# Shaping a nanobody against a Comamonas DUF4124 protein

The target is a DUF4124 domain-containing protein from Comamonas: MSMNKALCIAAAVLAICHNASASNWESCDLKVQVRDRQSNRAELQTRVIEAKPQAQAECPQPGSALSFRPETEDYQSELPRRQWPSPGKTVNVRYRYLDGECKERGPCRIQHYSPVPR

The starting binder is a nanobody (VHH): EVQLVESGGGLVQPGGSLRLSCAASGFTFTNYDMYWVRQAPGKGLEWVSEIRRSPNKTKYPDSVKGRFTISRDNAKNTLYLQMNSLRPEDTAVYYCAKRNPFDPNGSFDYRGQGTLVTVSS

Computed backbone of the complex, before any changes:
């Protein structure tokens, strides 16, 4: 099993390369509804409608609130605000995460939420 | 009101064992990852165990791996830490903590008094 080189570049934040962890990126396919009221302008506030894990990924539960900063589909940059889904809309979102260790802070998670086409 | 109440600490000789408990209330226990953290005299907080919402996924730092076992009883809203082969460097106040796994970079939420574990001859 090979580690993704992107893990090592990101690992400066997570120290994954230091620990030689066997962690892998996990993914969930989410369907969310953008809430009618947005009280936090730094994050898109949604309610989870559906969640489908890939393999054994841990996913947010349907019905729960979920707030996140939307990213481009390749998760390399923020989604420009004019491209954020409008209140009331239902949106497909790819949730990806990588678990790791953050020294004395303990387990930590890099997380990415990207609106995606159907 | 969220409450986390730790118990089970005490004085034990090196090589001994203790079992800590944390009674949780005021939140939906099964929605949170649970943790034990400790603070030794003159030091900062150190994470010592994690148990995910799914009880079959646990993690430990190398300093305690193989000696400590975290577990949870979701019916009783209770978190446990079995500590075996205790060493003087395990001397600390132990706190239980919770974290919402989907909050980015969320902080540990701990608010109990902790329970003192002293390992000494």
């Amino acid at each position: 099993m090979s580690m993704n080189k992107a893990l090592c570049i990101a690992a400066a934040v997570l120290a994954i390369c230091h620990n030689a962890s066997a962690s892998n990126w996990e993914s969930c396919d989410l369907k969310v509804q953008v809430r009618d009221r947005q009280s936090n302008r730094a994050e898109l506030q949604t309610r989870v409608i559906e969640a489908k894990p890939q393999a054994q990924a841990e996913c947010p539960q349907p019905g729960s609130a979920l707030s996140f900063r939307p990213e481009t589909e390749d998760y390399q940059s923020e989604l420009p605000r004019r491209q954020w889904p409008s209140p009331g809309k239902t949106v497909n979102v790819r949730y990806r995460y990588l678990d790791g260790e953050c020294k004395e802070r303990g387990p930590c998670r890099i997380q990415h939420y990207s609106p995606v086409p159907r | 009101e969220v409450q986390l109440v730790e118990s089970g600490g005490g004085l034990v000789q090196p090589g001994g064992s203790l079992r800590l408990s944390c009674a949780a209330s005021g939140f939906t226990f099964t929605n949170y990852d649970m943790y034990w953290v400790r603070q030794a005299p003159g030091k900062g907080l150190e994470w010592v165990s994690e148990i995910r919402r799914s009880p079959n996924k646990t993690k430990y730092p190398d300093s305690v791996k193989g000696r400590f076992t975290i577990s949870r009883d979701n019916a009783k809203n209770t978190l446990y830490l079995q500590m075996n082969s205790l060493r003087p460097e395990d001397t600390a106040v132990y706190y239980c903590a919770k974290r919402n796994p989907f909050d980015p970079n969320g902080s540990f939420d701990y608010r109990g008094q902790g329970t003192l574990v002293t390992v000494s001859s």

The site spans strands and loops of the target. It offers acidic E58 and D99, basic R105 and R109, and nonpolar surface at C59, P60, Y95 and P107. Numbering runs sequentially along each chain, not by an antibody scheme.

All structures and binding effects here are computed, not measured. Each design makes one or more swaps in the incumbent, the best binder so far, and is compared with it.

## 1. What does D to Y at position 33 do?

The swap is predicted to strengthen binding, and this design becomes the incumbent. In CDR1, D33 holds a negative charge near the target's E58. Tyrosine instead rests against E58 and hydrogen bonds to it and to target R109, plausibly turning repulsion into attraction. Binder K57 also takes over from R52 and R53 in forming a salt bridge with E58.

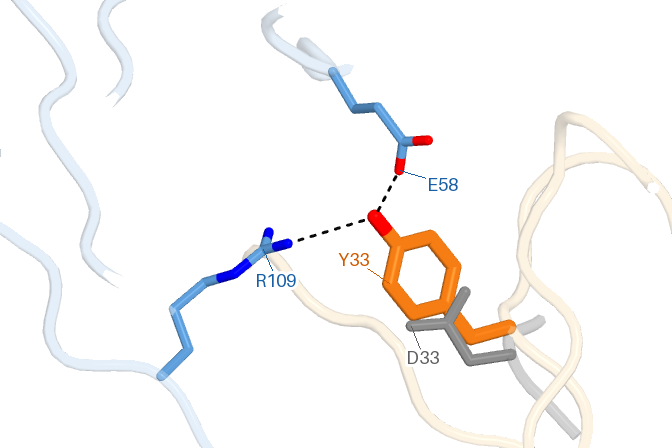
D to Y at position 33, with the old side chain gray, the new one orange, and target E58 and R109 blue. Only one of the repeated predictions is pictured each time, with dashes for its possible hydrogen bonds; the text goes by what most predictions agree on, which may be fewer bonds.

## 2. What about R to K at position 52, F to M at 102 and N to K at 105?

Predicted binding weakens sharply. Binder position 52 trades its salt bridge with target D99 for one with E26. In CDR3, methionine leaves the target patch that F102 covers (E58, C59, P60 and Y95) for A65 and L66, while K105 brings positive charge near target R105. The whole binder shifts, and no single swap can be blamed.

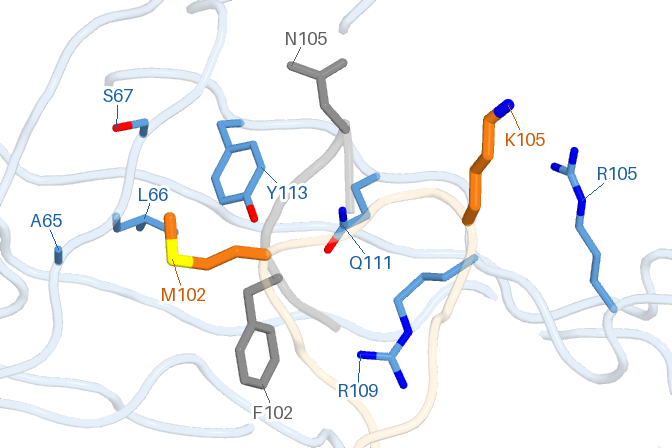
F to M at position 102 and N to K at 105, with target A65, L66 and R105.

## 3. How do N to V at position 31, Y to L at 33 and R to L at 53 fare?

They are predicted to weaken binding greatly. The binder cannot be placed reliably, so its new contacts are unknown. Leucine side chains cannot reproduce the hydrogen bonds from Y33 to target E58 and R109, or from R53 to the target's C59 backbone, which may contribute.

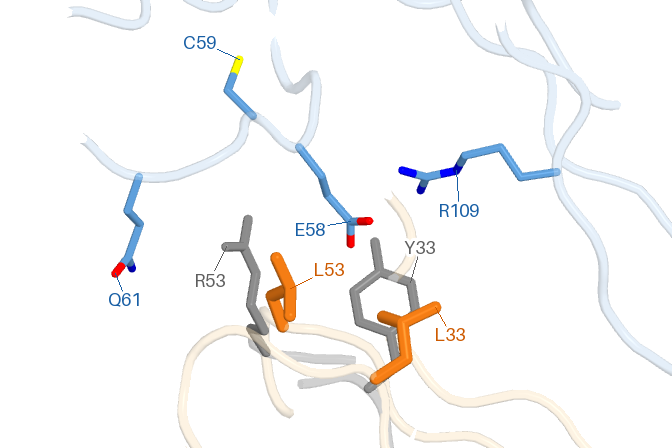
Y to L at position 33 and R to L at 53, with target E58, C59 and R109.

## 4. What follows from E to W at position 50, R to I at 99 and P to Q at 104?

Binding is predicted to weaken. W50 lies against target P107, as E50 does, and Q104 reaches target F68, R69, Q111 and Y113. But isoleucine loses R99's hydrogen bond to the P107 backbone, and binder K57 loses its salt bridge. These polar losses may outweigh the added contact.

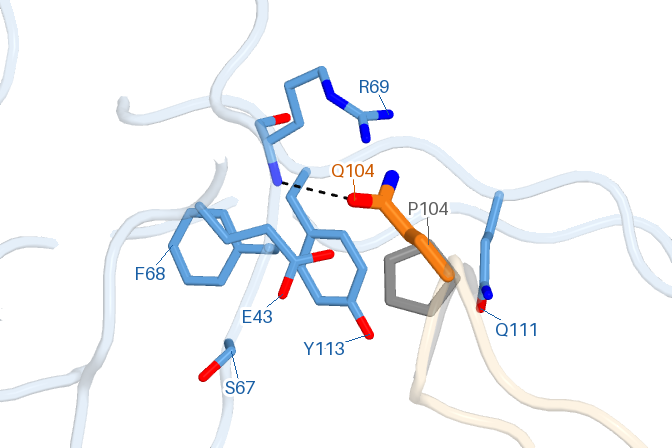
P to Q at position 104, with target F68, R69, Q111 and Y113.

## 5. What happens with N to F at position 31 and Y to D at 33?

The pair is predicted to weaken binding. F31 finds no lasting partner, while D33 gives up tyrosine's hydrogen bonds and again sets an acid beside target E58. This undoes the swap of design 1, making position 33 the likely cause.

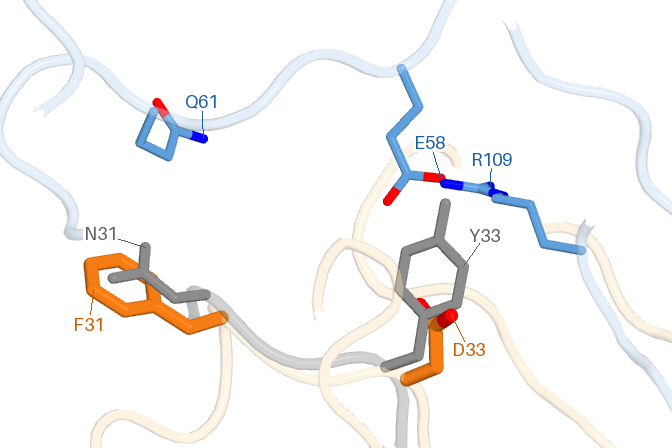
Y to D at position 33 and N to F at 31, with target E58, Q61 and R109.

## 6. What do P to L at position 104 and F to Y at 108 do?

Together they are predicted to strengthen binding, and both carry forward. The old CDR3 residues only graze the target. Now L104 settles against target C108 and R109, and Y108 leans on target R105 and hydrogen bonds to its backbone. Neighboring binder residues rearrange their hydrogen bonds along target R109 and Q111, perhaps because removing proline frees the loop.

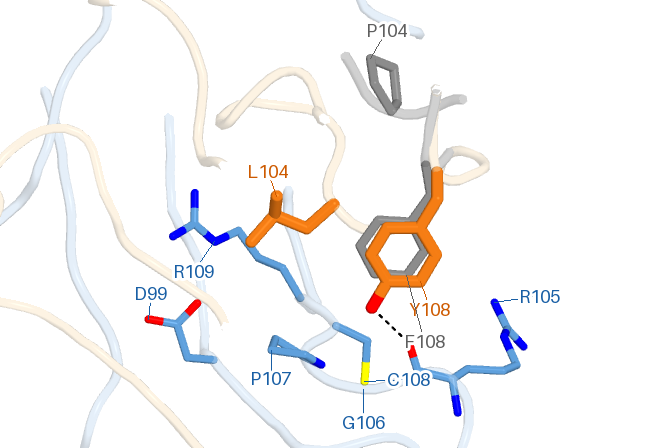
P to L at position 104 and F to Y at 108, with the old binder overlaid on the new pose beside target R105, C108 and R109.

## 7. How about R to Y at position 52 and F to N at 102?

This design is predicted to weaken binding. Y52 still reaches target D99, but a hydrogen bond replaces the salt bridge. Small, polar N102 bonds to target S64 and A65 and abandons C59, P60 and Y95, a surface probably better suited to an aromatic ring.

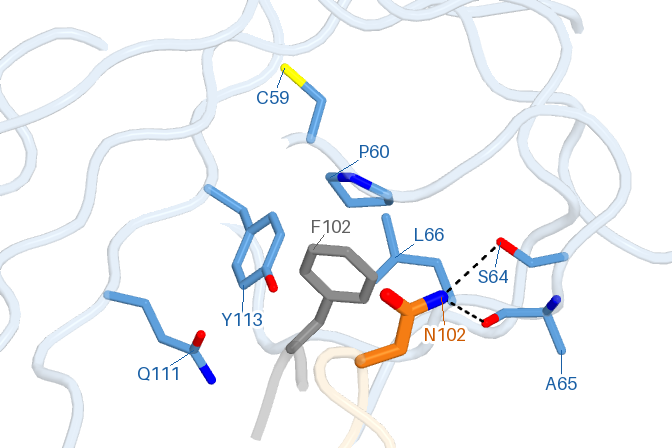
F to N at position 102, with target C59, P60, S64 and A65.

## 8. What comes of Y to H at position 35, R to K at 52 and P to K at 101?

Modelled binding becomes much weaker. Histidine loses Y35's contact with target P107, and K101 loses proline's backbone hydrogen bond to target R109, from which binder L104 and N105 also disengage. K52 keeps the salt bridge to target D99, so preserving that pairing is evidently not enough.

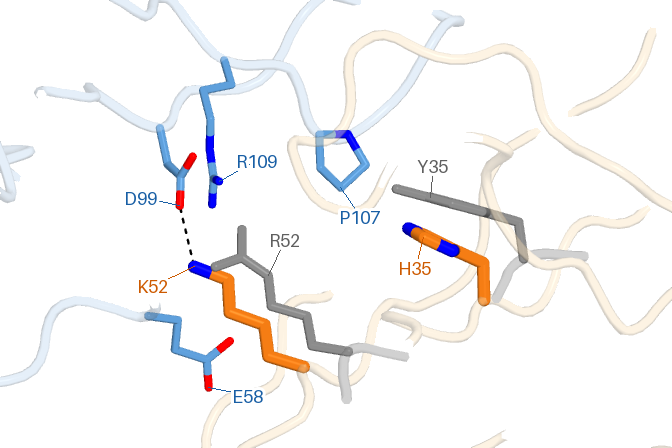
R to K at position 52 and Y to H at 35, with target E58, D99, P107 and R109.

## 9. What does P to Q at position 101 do alone?

It is predicted to weaken binding. Both residues make the same backbone hydrogen bond to target R109, so the contacts offer no explanation. Proline's rigid ring may help hold CDR3 in shape.

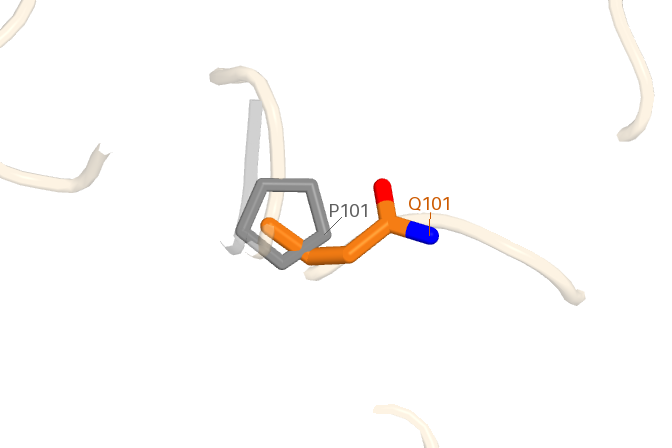
P to Q at position 101, with no target residue near enough to draw.

## 10. How do R to Y at position 52, K to N at 59 and N to Q at 105 fare?

The prediction is weaker binding. Y52 again replaces the salt bridge to target D99 with a hydrogen bond. N59 loses a faint contact, and Q105 drops asparagine's bond to the target's R109 backbone. Binder P101 and F102 lose backbone bonds too, so the cost may be spread out.

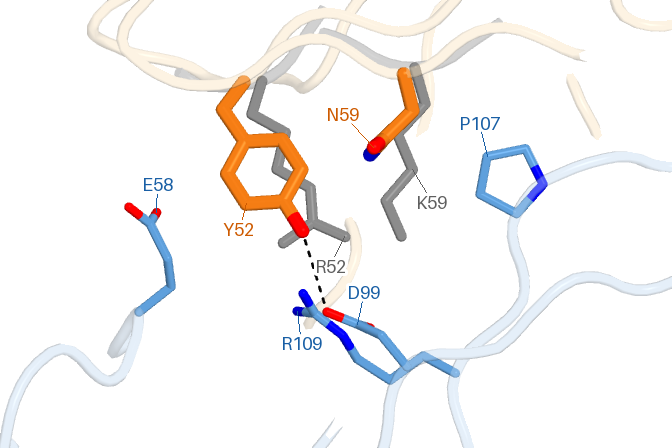
R to Y at position 52 and K to N at 59, with target E58, D99, P107 and R109.

## 11. What about N to F at position 31, Y to L at 33 and D to E at 103?

These swaps are predicted to weaken binding substantially. F31 gains contact with target Q61, and E103 merely brushes target Q111. The clearest loss is at position 33, where leucine has no hydroxyl to bond with target E58 and R109, though its effect is not isolated.

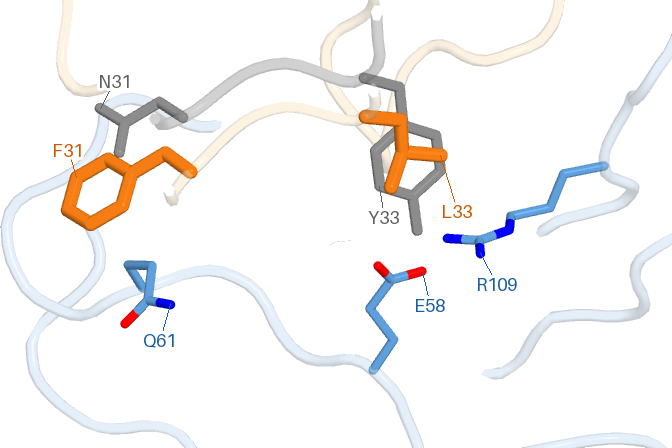
Y to L at position 33 and N to F at 31, with target E58, Q61 and R109.

## 12. What happens with R to F at position 53 and L to P at 104?

Predicted binding is about the same, and the incumbent stays. Proline gives up leucine's contact with target C108 and R109, and nearby CDR3 hydrogen bonds disappear. In CDR2, F53 loses the bond to target C59 but lies against E58, which the binder's backbone now bonds at positions 53 and 54. Gains and losses may cancel.

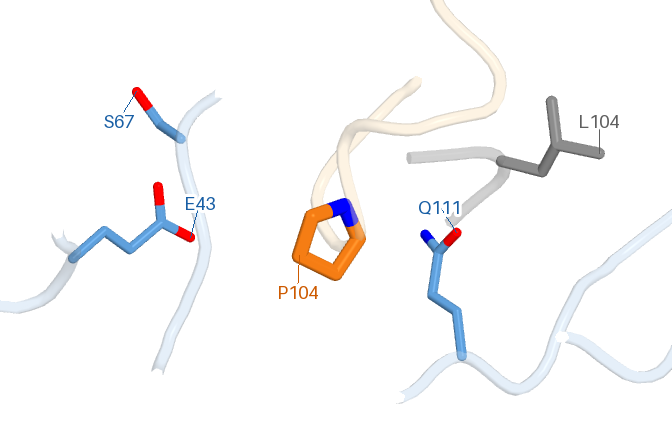
L to P at position 104, with the old binder overlaid on the new pose beside target E43, S67 and Q111.

## 13. What follows from D to S at position 103, L to S at 104 and N to V at 105?

Computed binding hardly changes, so none is kept. S103 removes a negative charge near target E43 and bonds through its backbone to target Q111. S104 exchanges nonpolar contact for a hydrogen bond to E43, while V105 loses the bond to target R109. It looks like an even trade.

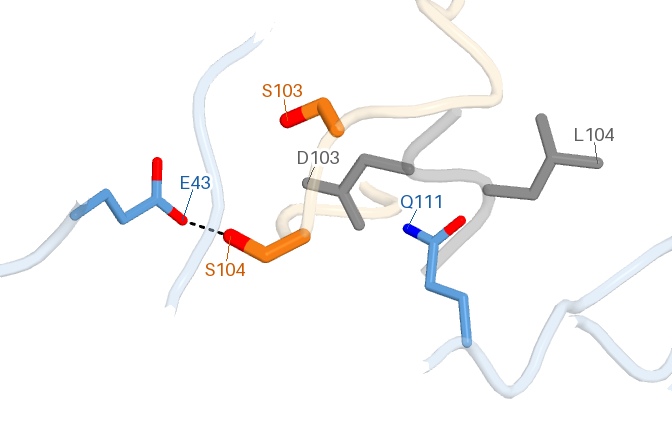
L to S at position 104 and D to S at 103, with the old binder overlaid on the new pose beside target E43 and Q111.

## 14. How about D to T at position 103 and L to G at 104?

Binding is predicted to hold steady, leaving the incumbent in place. T103 and G104 only skim the target around Q111. Relief from repulsion with target E43 may offset the loss of leucine, or neither side chain may matter much.

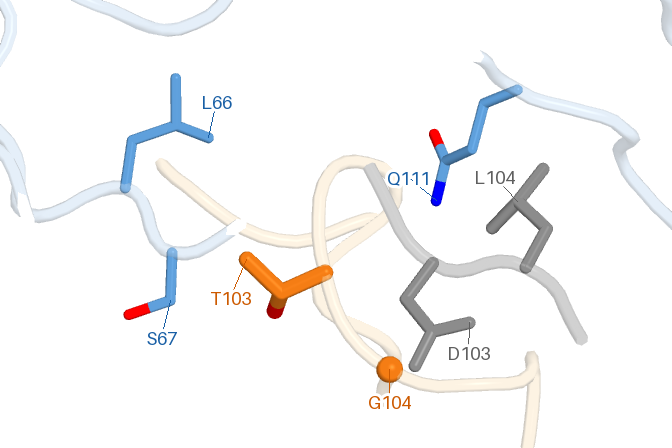
L to G at position 104 and D to T at 103, with the old binder overlaid on the new pose beside target L66, S67 and Q111.

## 15. What do F to W at position 102 and L to I at 104 do?

They are predicted to weaken binding. Both cover much the same surface as before, but W102 lacks phenylalanine's backbone bond to target Y113, and binder N105 loses its bond to target R109. The larger ring or the beta-branched isoleucine may nudge the loop out of line.

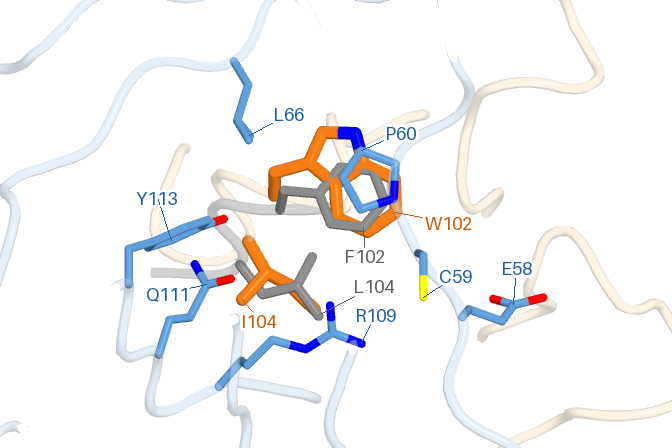
F to W at position 102 and L to I at 104, with target C59, P60, R109 and Y113.

## 16. What comes of L to F at position 104 and Y to D at 108?

Modelled binding is essentially unchanged, and the incumbent remains. F104 takes over leucine's contacts with target C108 and R109, while D108 loses tyrosine's hold on target R105. That hold appears dispensable, at least alongside F104.

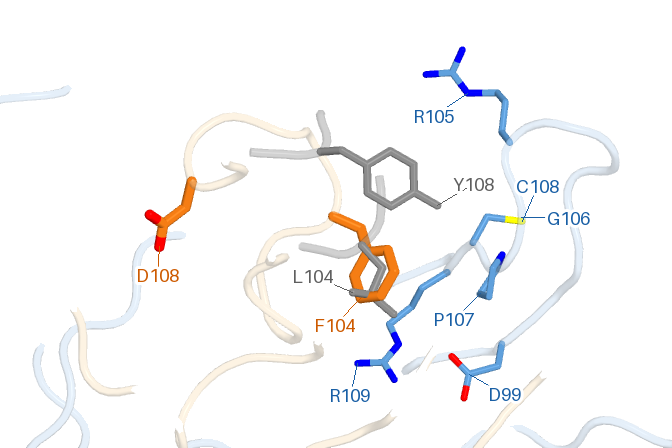
L to F at position 104 and Y to D at 108, with target R105, C108 and R109.

## 17. How do K to R at position 57, D to S at 103 and G to M at 106 fare?

The combination is predicted to strengthen binding and becomes the incumbent. In CDR2, R57 keeps the salt bridge to target E58 and also presses against it. S103 removes the charge near target E43 and makes a backbone bond to target Q111. Where glycine has no steady partner, M106 lies along target R109, whose long side chain offers nonpolar surface, while binder L104 moves to target R69. Any of these could contribute.

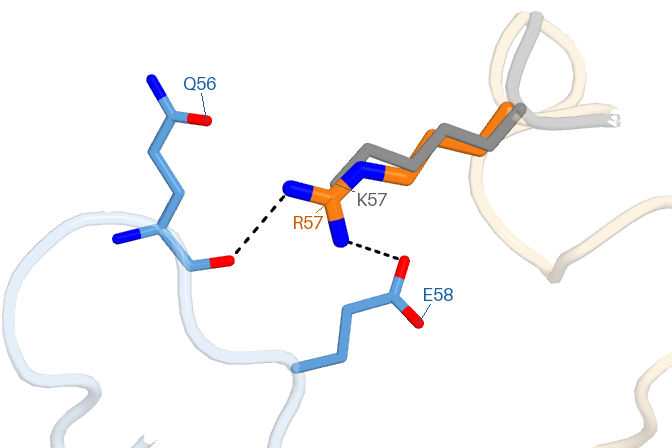
K to R at position 57, with target Q56 and E58.

## 18. What happens with Y to H at position 35, S to D at 103 and L to E at 104?

Binding is predicted to weaken, and the contacts do not show why. H35 still meets target P107, D103 keeps the backbone bond to target Q111, and the binder's E104 even gains a salt bridge to target R69. The cost of stripping water from the added charges is one possibility.

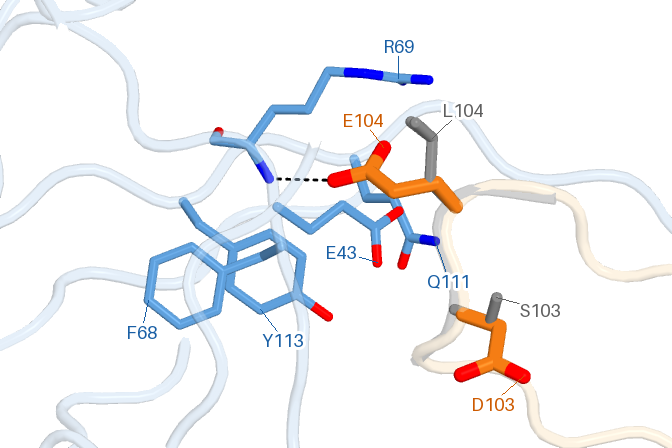
L to E at position 104 and S to D at 103, with target E43, R69 and Q111.

## What does this target want from a binder?

The best overall is design 17: EVQLVESGGGLVQPGGSLRLSCAASGFTFTNYYMYWVRQAPGKGLEWVSEIRRSPNRTKYPDSVKGRFTISRDNAKNTLYLQMNSLRPEDTAVYYCAKRNPFSLNMSYDYRGQGTLVTVSS

It carries D to Y at position 33, K to R at 57, D to S at 103, P to L at 104, G to M at 106 and F to Y at 108. Its interface is modelled with confidence, and its predicted binding is far stronger than the starting binder's.

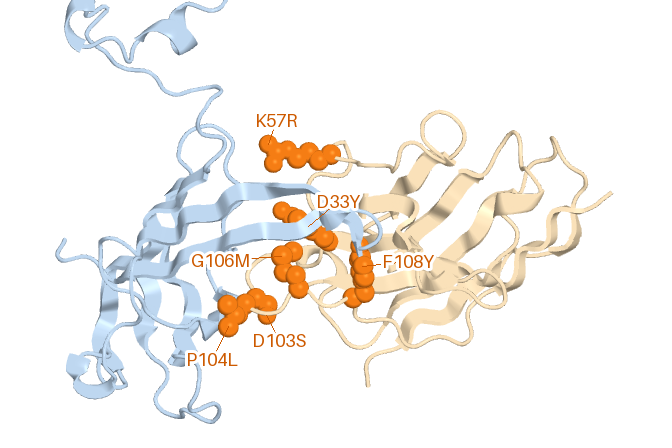
The final complex, with the target pale blue, the binder pale orange and side chains that differ from the start as orange spheres.

Around the target's acidic E58 and D99, the predictions favor tyrosine at binder position 33 and arginines at 52 and 57. Y33 has the clearest support, since its gain comes from a lone swap. Every replacement of R52 fares worse, though always alongside other swaps.

In CDR3, they favor proline at 101 and phenylalanine at 102, whose ring covers target C59, P60 and Y95 while the loop's backbone bonds to target R109, Q111 and Y113. Binder Y35, W47, E50 and R99 gather around target P107 and seem worth keeping. Small, neutral S103 and nonpolar M106 are favored as a package with R57. Binder positions 103, 104 and 108 tolerate varied side chains in some combinations.

The predictions argue against aspartate or leucine at binder position 33, glutamine at 101 and, less directly, histidine at 35 or replacing R52 or F102. New contacts elsewhere, even a salt bridge, do not rescue the designs that carry those swaps.